Mutations in a minibinder against an archaeal putative pterin-4-alpha-carbinolamine dehydratase

A helix-borne tryptophan is the most distinctive residue of this site on the putative pterin-4-alpha-carbinolamine dehydratase of a Nitrososphaerota archaeon. Glutamates and arginines lie around it, and an 84-residue minibinder meets the surface with two helices. All structures and changes in binding described here are computed, not measured.

Target sequence: MSVVKLLTKAKIESELKELDGWKLDRDFITKTFEFKTFMAGIRFVNDVAQIAEEEEHHPDIHIRYTTIRLSIQTHSEGGVTEWDIGLARRIENFLHQNPVTMR

Starting binder: SNDADLTPDQRKRKAELQLEIVALFREAMAHTRKRSANLKILAGLPDSQGKERAAVEAERAKLRSKVATLTKQRAGLFKQIAAL

The two are predicted to dock like this:
């Protein structure tokens, strides 16, 4: 979208201060999540998928047994936009609202 | 939909819808940021302050509802774009 622009590195880092565990990795923001069981990780993936559908914006999801890594960018822009930060913030609020489901 | 297949009027309407989507997203983002800030407030409140904790949780619930409404409005706009 022409009305959604790449964020500067300084703006990204400022936003990530409020998002514990999220970091800038090249042109993505990313976070790794560890779960006690495989099925807890799969439930988390399904919850993330639902949020992504609501936002019309989707992360890369990397599943390694009980380790889930999310990586988010706006592919049409080739980097991080406010869409990516917003998705990460939605995911973090969901986790806080539903801690039993995720742990 | 493919932009190359849109008429000039359809491209104009798509652009208008995209601006509205961004505006709704930014409004919802403001509420979501406040919900995040309220988590920090809760982390600083001992369990013995139940009334104050409940008030913060009630505000978080109100903000969640506002985000849900705005998200539903955005979904409707995405559907209008898809129908072009």
């Amino acid at each position: 979208m022409s009305v959604v622009k790449l964020l500067t590195k300084a703006k990204i880092e400022s936003e990530l201060k409020e998002l514990d565990g999220w970091k800038l990795d090249r042109d993505f923001i990313t976070k790794t999540f560890e779960f006690k069981t495989f099925m807890a990780g799969i439930r988390f993936v399904n919850d993330v998928a639902q949020i992504a559908e609501e936002e019309e914006h989707h992360p890369d999801i990397h599943i390694r047994y009980t380790t889930i890594r999310l990586s988010i960018q706006t592919h049409s822009e080739g980097g991080v936009t406010e869409w990516d930060i917003g998705l990460a913030r939605r995911i973090e609020n969901f986790l806080h609202q539903n801690p039993v489901t995720m742990r | 939909s493919n932009d190359a297949d849109l008429t000039p009027d359809q491209r104009k309407r798509k652009a208008e819808l995209q601006l509205e989507i961004v505006a709704l997203f930014r409004e919802a983002m403001a509420h979501t940021r406040k919900r995040s800030a309220n988590l920090k407030i809760l982390a600083g409140l001992p369990d013995s302050q139940g009334k104050e904790r409940a008030a913060v949780e009630a505000e978080r619930a109100k903000l969640r509802s506002k985000v849900a409404t705005l998200t539903k409005q955005r979904a409707g706009l995405f559907k209008q774009i898809a129908a072009l």

The first mutant combines Ile21Leu, Arg60Tyr and Phe78Met. Binder Ile21 grazes target Trp83, Arg60 hydrogen-bonds to target Asn93, and Phe78 rests on target Glu56. Compared with the starting design, these mutations produce far looser predicted binding. No reliable bound structure emerges, and the loss cannot be assigned to any one change.

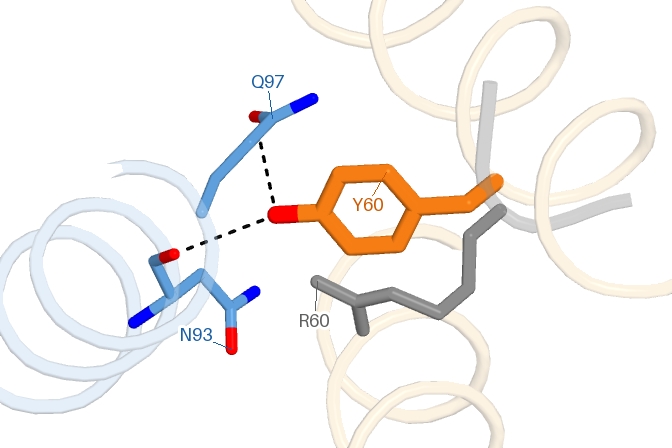
Arg60Tyr near target Asn93 and Gln97, with the old side chain gray, the new one orange and target residues blue. Only one of the repeated predictions is pictured each time, with dashes for its possible hydrogen bonds; the discussion ignores those that don't recur across predictions.

Phe25Lys replaces a first-helix ring that lies against target Glu82, Trp83 and Gly86. The model suggests that it leaves affinity far lower than before. The complex cannot be placed with confidence. Glycine has no side chain, so a flat ring can approach the target helix closely, and a flexible, charged lysine is probably a poor substitute.

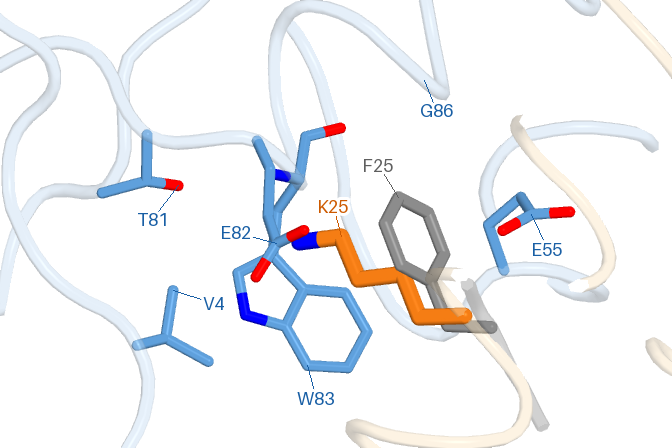
Phe25Lys, laid onto the earlier design's pose, near target Glu82, Trp83 and Gly86.

Arg35Ala, Arg74Met and Phe78Trp come together. Binder Arg35 hydrogen-bonds to target Gln97, Arg74 forms a salt bridge and a backbone hydrogen bond with target Glu55, and Phe78 contacts target Glu56. Against the starting design, the set is predicted to leave a much poorer binder. There is no dependable structure to inspect, though losing the charge pair may contribute.

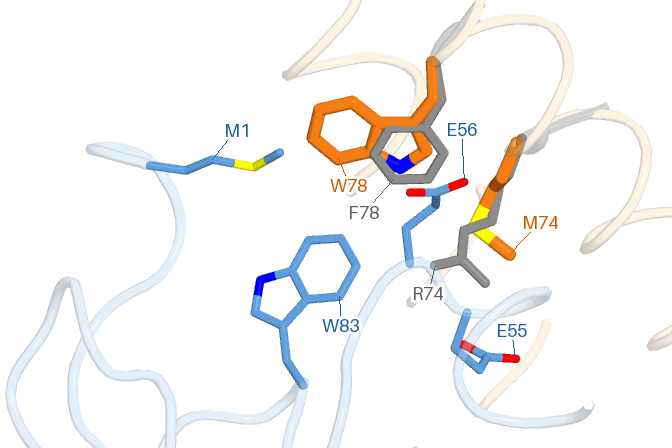
Phe78Trp and Arg74Met, laid onto the earlier design's pose, near target Glu55, Glu56 and Trp83.

Val22Leu enlarges a side chain touching target Val3 and Trp83, while Arg35Gln alters the partner of target Gln97. By the model's reckoning, this mutant is a stronger binder, and it becomes the best design so far. Leu22 also reaches target Val4, whereas Gln35 only brushes target Asn93 and Gln97. Binder Ser36 gains a hydrogen bond to target Arg89, and Leu39 gains contact with Asn93. Fuller hydrophobic packing is a plausible cause, but neither mutation is tested alone.

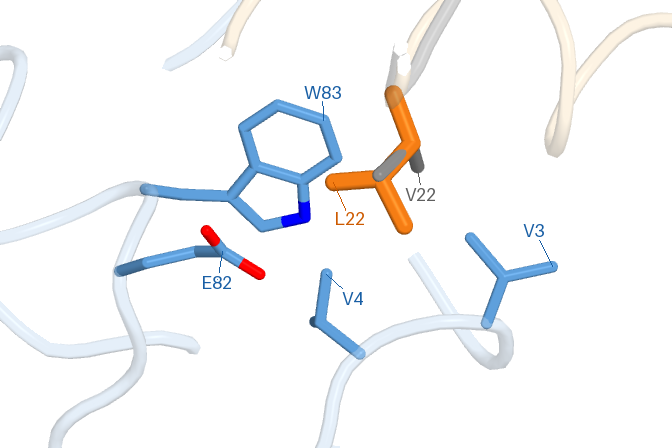
Val22Leu among target Val3, Val4, Glu82 and Trp83.

Arg64Asn shortens a second-helix residue that only skims target Gln97. Predicted binding is essentially unaffected, and the mutation is not kept. Asparagine makes the same marginal contact, suggesting that this position contributes little here.

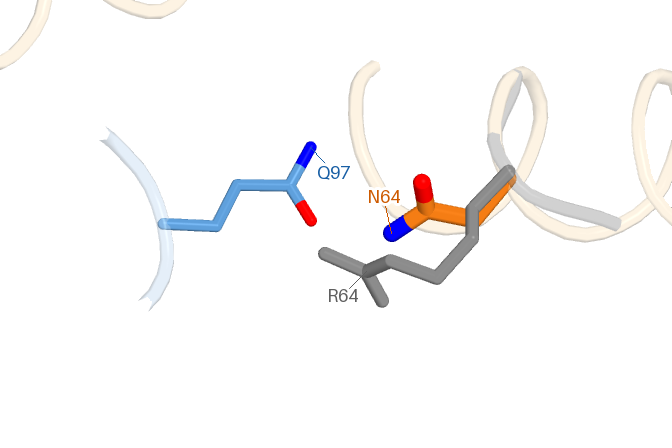
Arg64Asn beside target Gln97.

The next mutant carries Leu22Val, Phe25Ser and Thr71Asn. Binder Leu22 and Phe25 both lie against target Trp83, and Thr71 touches target Glu54. Compared with the best design so far, the combination produces much looser binding in the model. No convincing complex forms. Shrinking both hydrophobic side chains probably strips packing from the tryptophan, although Thr71Asn may share responsibility.

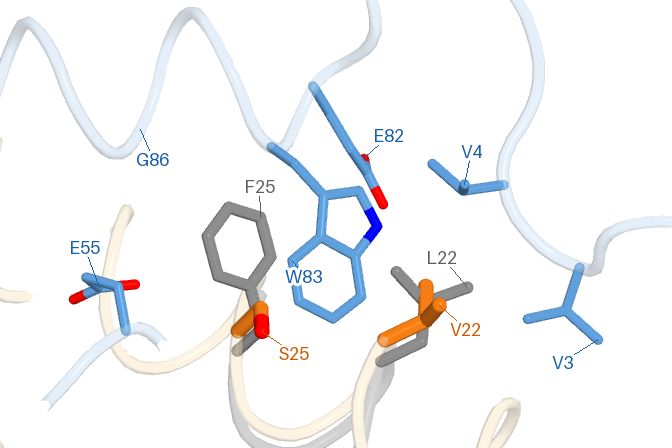
Leu22Val and Phe25Ser near target Val3, Val4, Trp83 and Gly86.

Ile21Leu returns with Arg33Asn and Phe78Leu. Binder Ile21 is marginal to target Trp83, and Phe78 meets target Glu56. Arg33 forms a salt bridge with target Glu15 while lying against the like-charged Arg89. The model suggests that these mutations leave affinity far lower, with no trustworthy bound arrangement. A short, neutral asparagine cannot replace the salt bridge, but its share of the loss is unknown.

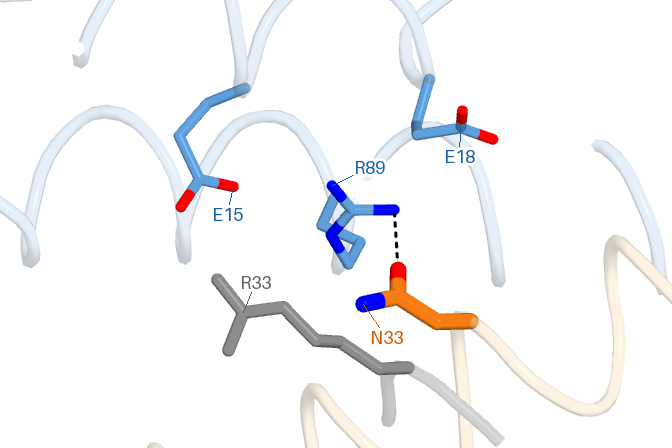
Arg33Asn near target Glu15, Glu18 and Arg89.

Leu22Trp puts a large aromatic ring where leucine contacts target Val3, Val4 and Trp83. Against the best design so far, it is predicted to leave a poorer binder. The ring keeps those contacts and adds target Glu82, and binder Met29 picks up target Ile85. However, binder Gln18 loses target Val3, and Arg26 loses its salt bridge to Glu82. Tryptophan appears bulky enough to disturb its neighbors.

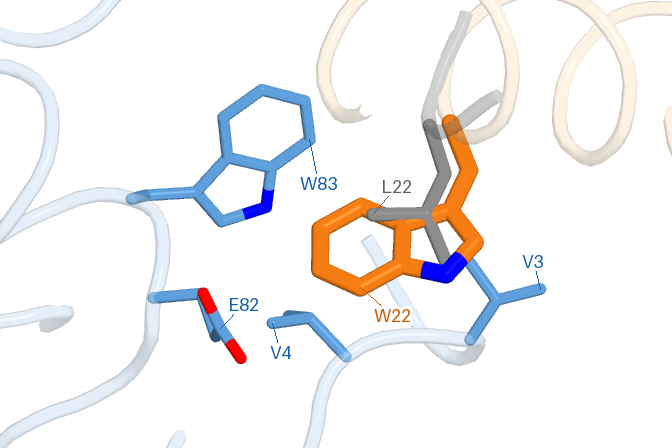
Leu22Trp among target Val3, Val4, Glu82 and Trp83.

Phe25Tyr adds a hydroxyl to the ring over target Trp83 and Gly86, and Thr32Gln lengthens a residue that touches target Arg89 and hydrogen-bonds through its backbone to Asn93. By the model's reckoning, this mutant is a far weaker binder than the best design so far. Tyr25 hydrogen-bonds to the target backbone at Glu82, Trp83 and Gly86 but stops packing against Gly86. Gln32 adds a hydrogen bond to Asn93, and binder Arg26 gains packing against Glu82. The new bonds may not repay the cost of burying polar groups.

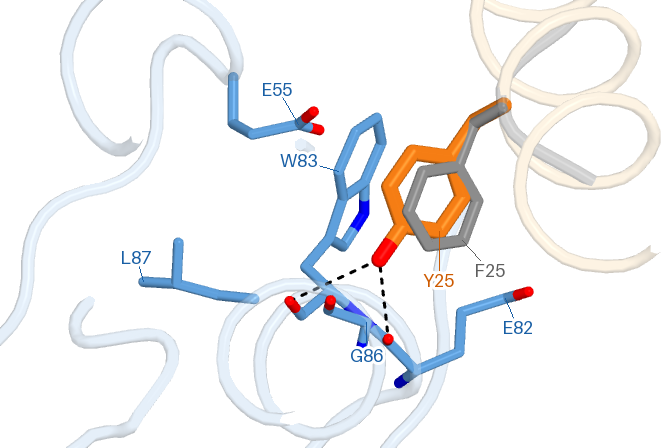
Phe25Tyr near target Glu82, Trp83, Gly86 and Leu87.

Met29Leu changes a side chain lying across target Gly86 and Arg89, and Arg64Lys changes one that grazes target Gln97. Predicted binding suffers. Leu29 scarcely reaches its partners, and Lys64 has no persistent target contact. Since position 64 tolerates asparagine, losing methionine's unbranched reach is the likelier cause, though this is not isolated.

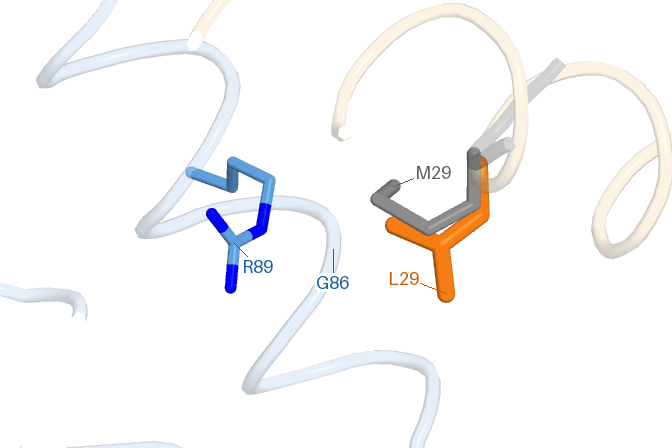
Met29Leu beside target Gly86 and Arg89.

Thr32Glu introduces a negative charge where threonine meets target Arg89 and Asn93. Compared with the best design so far, it produces tighter predicted binding and is carried forward. Glu32 keeps the earlier contacts, packs and forms a salt bridge with target Arg90, and adds a hydrogen bond to Asn93. Binder Gln35 now packs against Asn93 and Phe78 against target Glu55, though Arg74 sits near the like-charged Arg90. Charge complementarity with the target's arginines probably explains the gain.

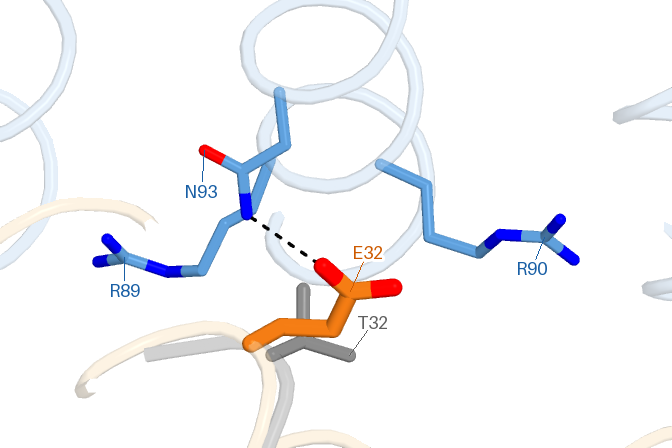
Thr32Glu near target Arg89, Arg90 and Asn93.

Arg74His replaces the arginine that pairs with target Glu55 and lies near target Arg90. The model suggests that it leaves affinity lower than before. His74 touches Glu55 without a salt bridge. Binder Arg64 gains packing against target Gln97, but Phe78 loses Glu55 and Asp3 loses a hydrogen bond to the backbone of target Met1. The salt bridge seems to outweigh any repulsion from Arg90.

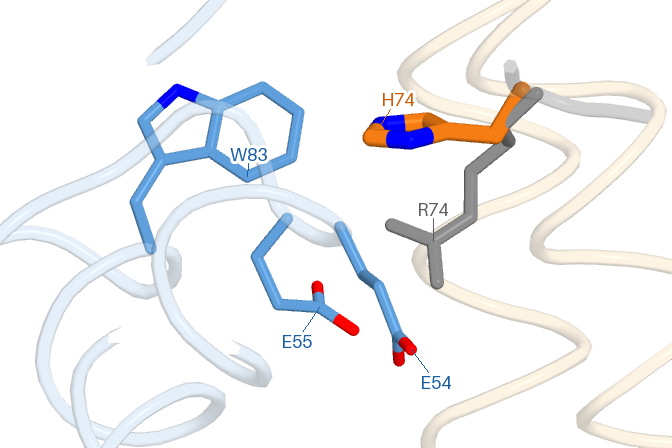
Arg74His near target Glu54, Glu55 and Trp83.

Arg74Gln and Phe78Met alter both that salt bridge and the ring against target Glu55 and Glu56. Against the best design so far, they are predicted to leave a much poorer binder. Gln74 makes no lasting contact, Met78 retains only Glu56, and binder Asp3 again loses target Met1. Together they probably loosen the second helix's hold on this acidic patch.

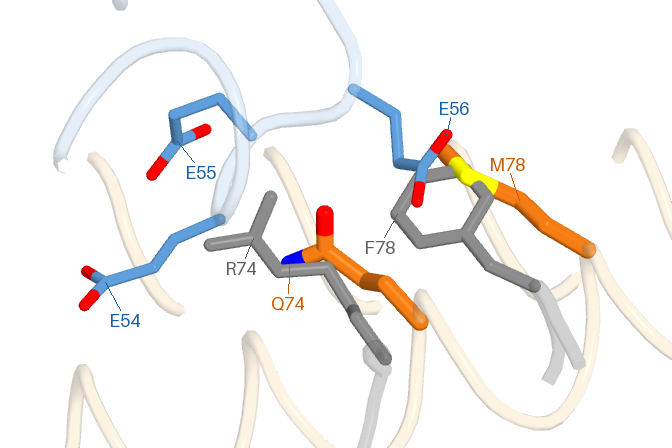
Phe78Met and Arg74Gln near target Glu54, Glu55 and Glu56.

Gln35Thr, Arg60Ile and Arg64Asn are made together. Binder Gln35 rests on target Asn93, Arg60 now only brushes target Gln97, and Arg64 hydrogen-bonds to Gln97. By the model's reckoning, this mutant is a stronger binder, and it becomes the best design so far. Each replacement keeps its predecessor's contact, so the contacts do not explain the gain, and no single mutation can be credited.

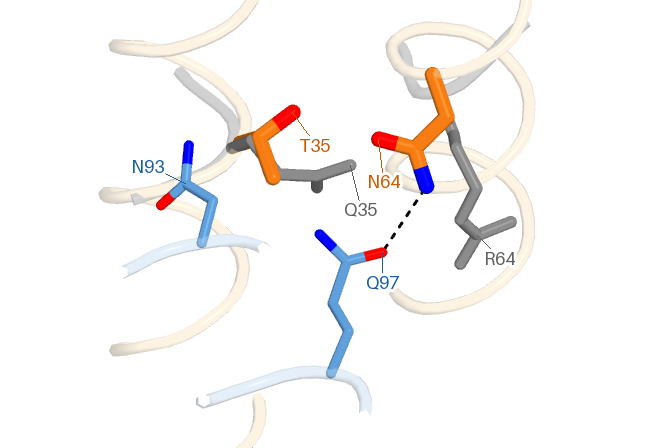
Gln35Thr and Arg64Asn near target Asn93 and Gln97.

Leu39Gln, Asn64His and Arg74Leu affect both helices. Binder Leu39 lies against target Asn93, His96 and Gln97, Asn64 hydrogen-bonds to Gln97, and Arg74 pairs with target Glu55. Predicted binding suffers greatly, and no credible complex is obtained. Losing the salt bridge probably contributes, and making position 39 polar may add to the damage.

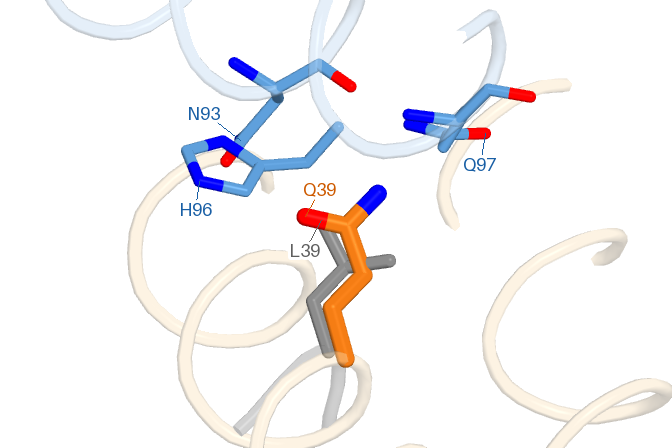
Leu39Gln, laid onto the earlier design's pose, near target Asn93, His96 and Gln97.

Phe25Tyr is now tested alone, on the ring contacting target Glu82, Trp83 and Gly86. Compared with the best design so far, it produces looser predicted binding. Tyr25 hydrogen-bonds to the target backbone at Glu82 and Gly86 but again gives up packing against Gly86, and binder Phe78 loses target Glu55. Even a hydroxyl that finds partners appears to fit less well than the bare ring.

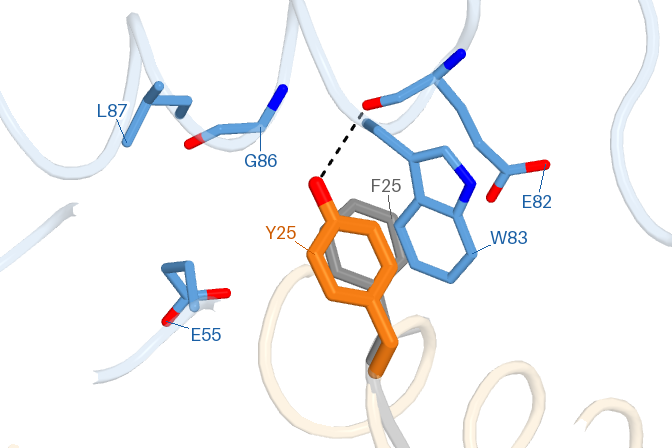
Phe25Tyr near target Glu55, Glu82, Trp83 and Gly86.

The best design overall carries Val22Leu, Thr32Glu, Arg35Thr, Arg60Ile and Arg64Asn. Its interface is modelled with confidence, and it is predicted to bind far better than the starting design.

Final binder: SNDADLTPDQRKRKAELQLEILALFREAMAHERKTSANLKILAGLPDSQGKERAAVEAEIAKLNSKVATLTKQRAGLFKQIAAL

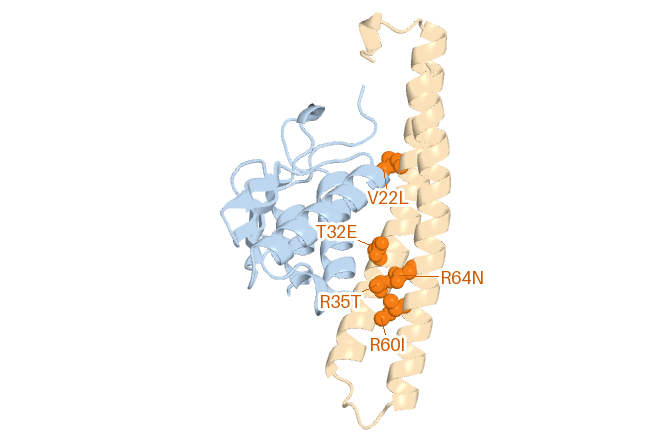
The final complex, with the target pale blue, the binder pale orange and side chains that differ from the start as orange spheres.

The predictions favor a hydrophobic center around target Trp83 and Gly86. Binder position 25 does best with phenylalanine, and position 22 suits leucine, which also reaches target Val3 and Val4. Methionine at 29 seems to supply useful reach toward Gly86 and Arg89. Polar or charged groups at 25 and tryptophan at 22 are disfavored.

Around that center, the predictions favor complementary charges: glutamate at binder position 32 for target Arg90, and arginine at 74 for target Glu55. Arg26 and Arg33 also pair with target glutamates, while Ser36 hydrogen-bonds to target Arg89 and Asn93, though none is tested alone. Leu39 and Phe78 appear worth keeping, with the caveat that they change only in combinations. Positions 35, 60 and 64, near target Asn93 and Gln97, accept smaller, uncharged side chains. Elsewhere, the predictions argue against trading close packing or a salt bridge for extra bulk or hydrogen bonds.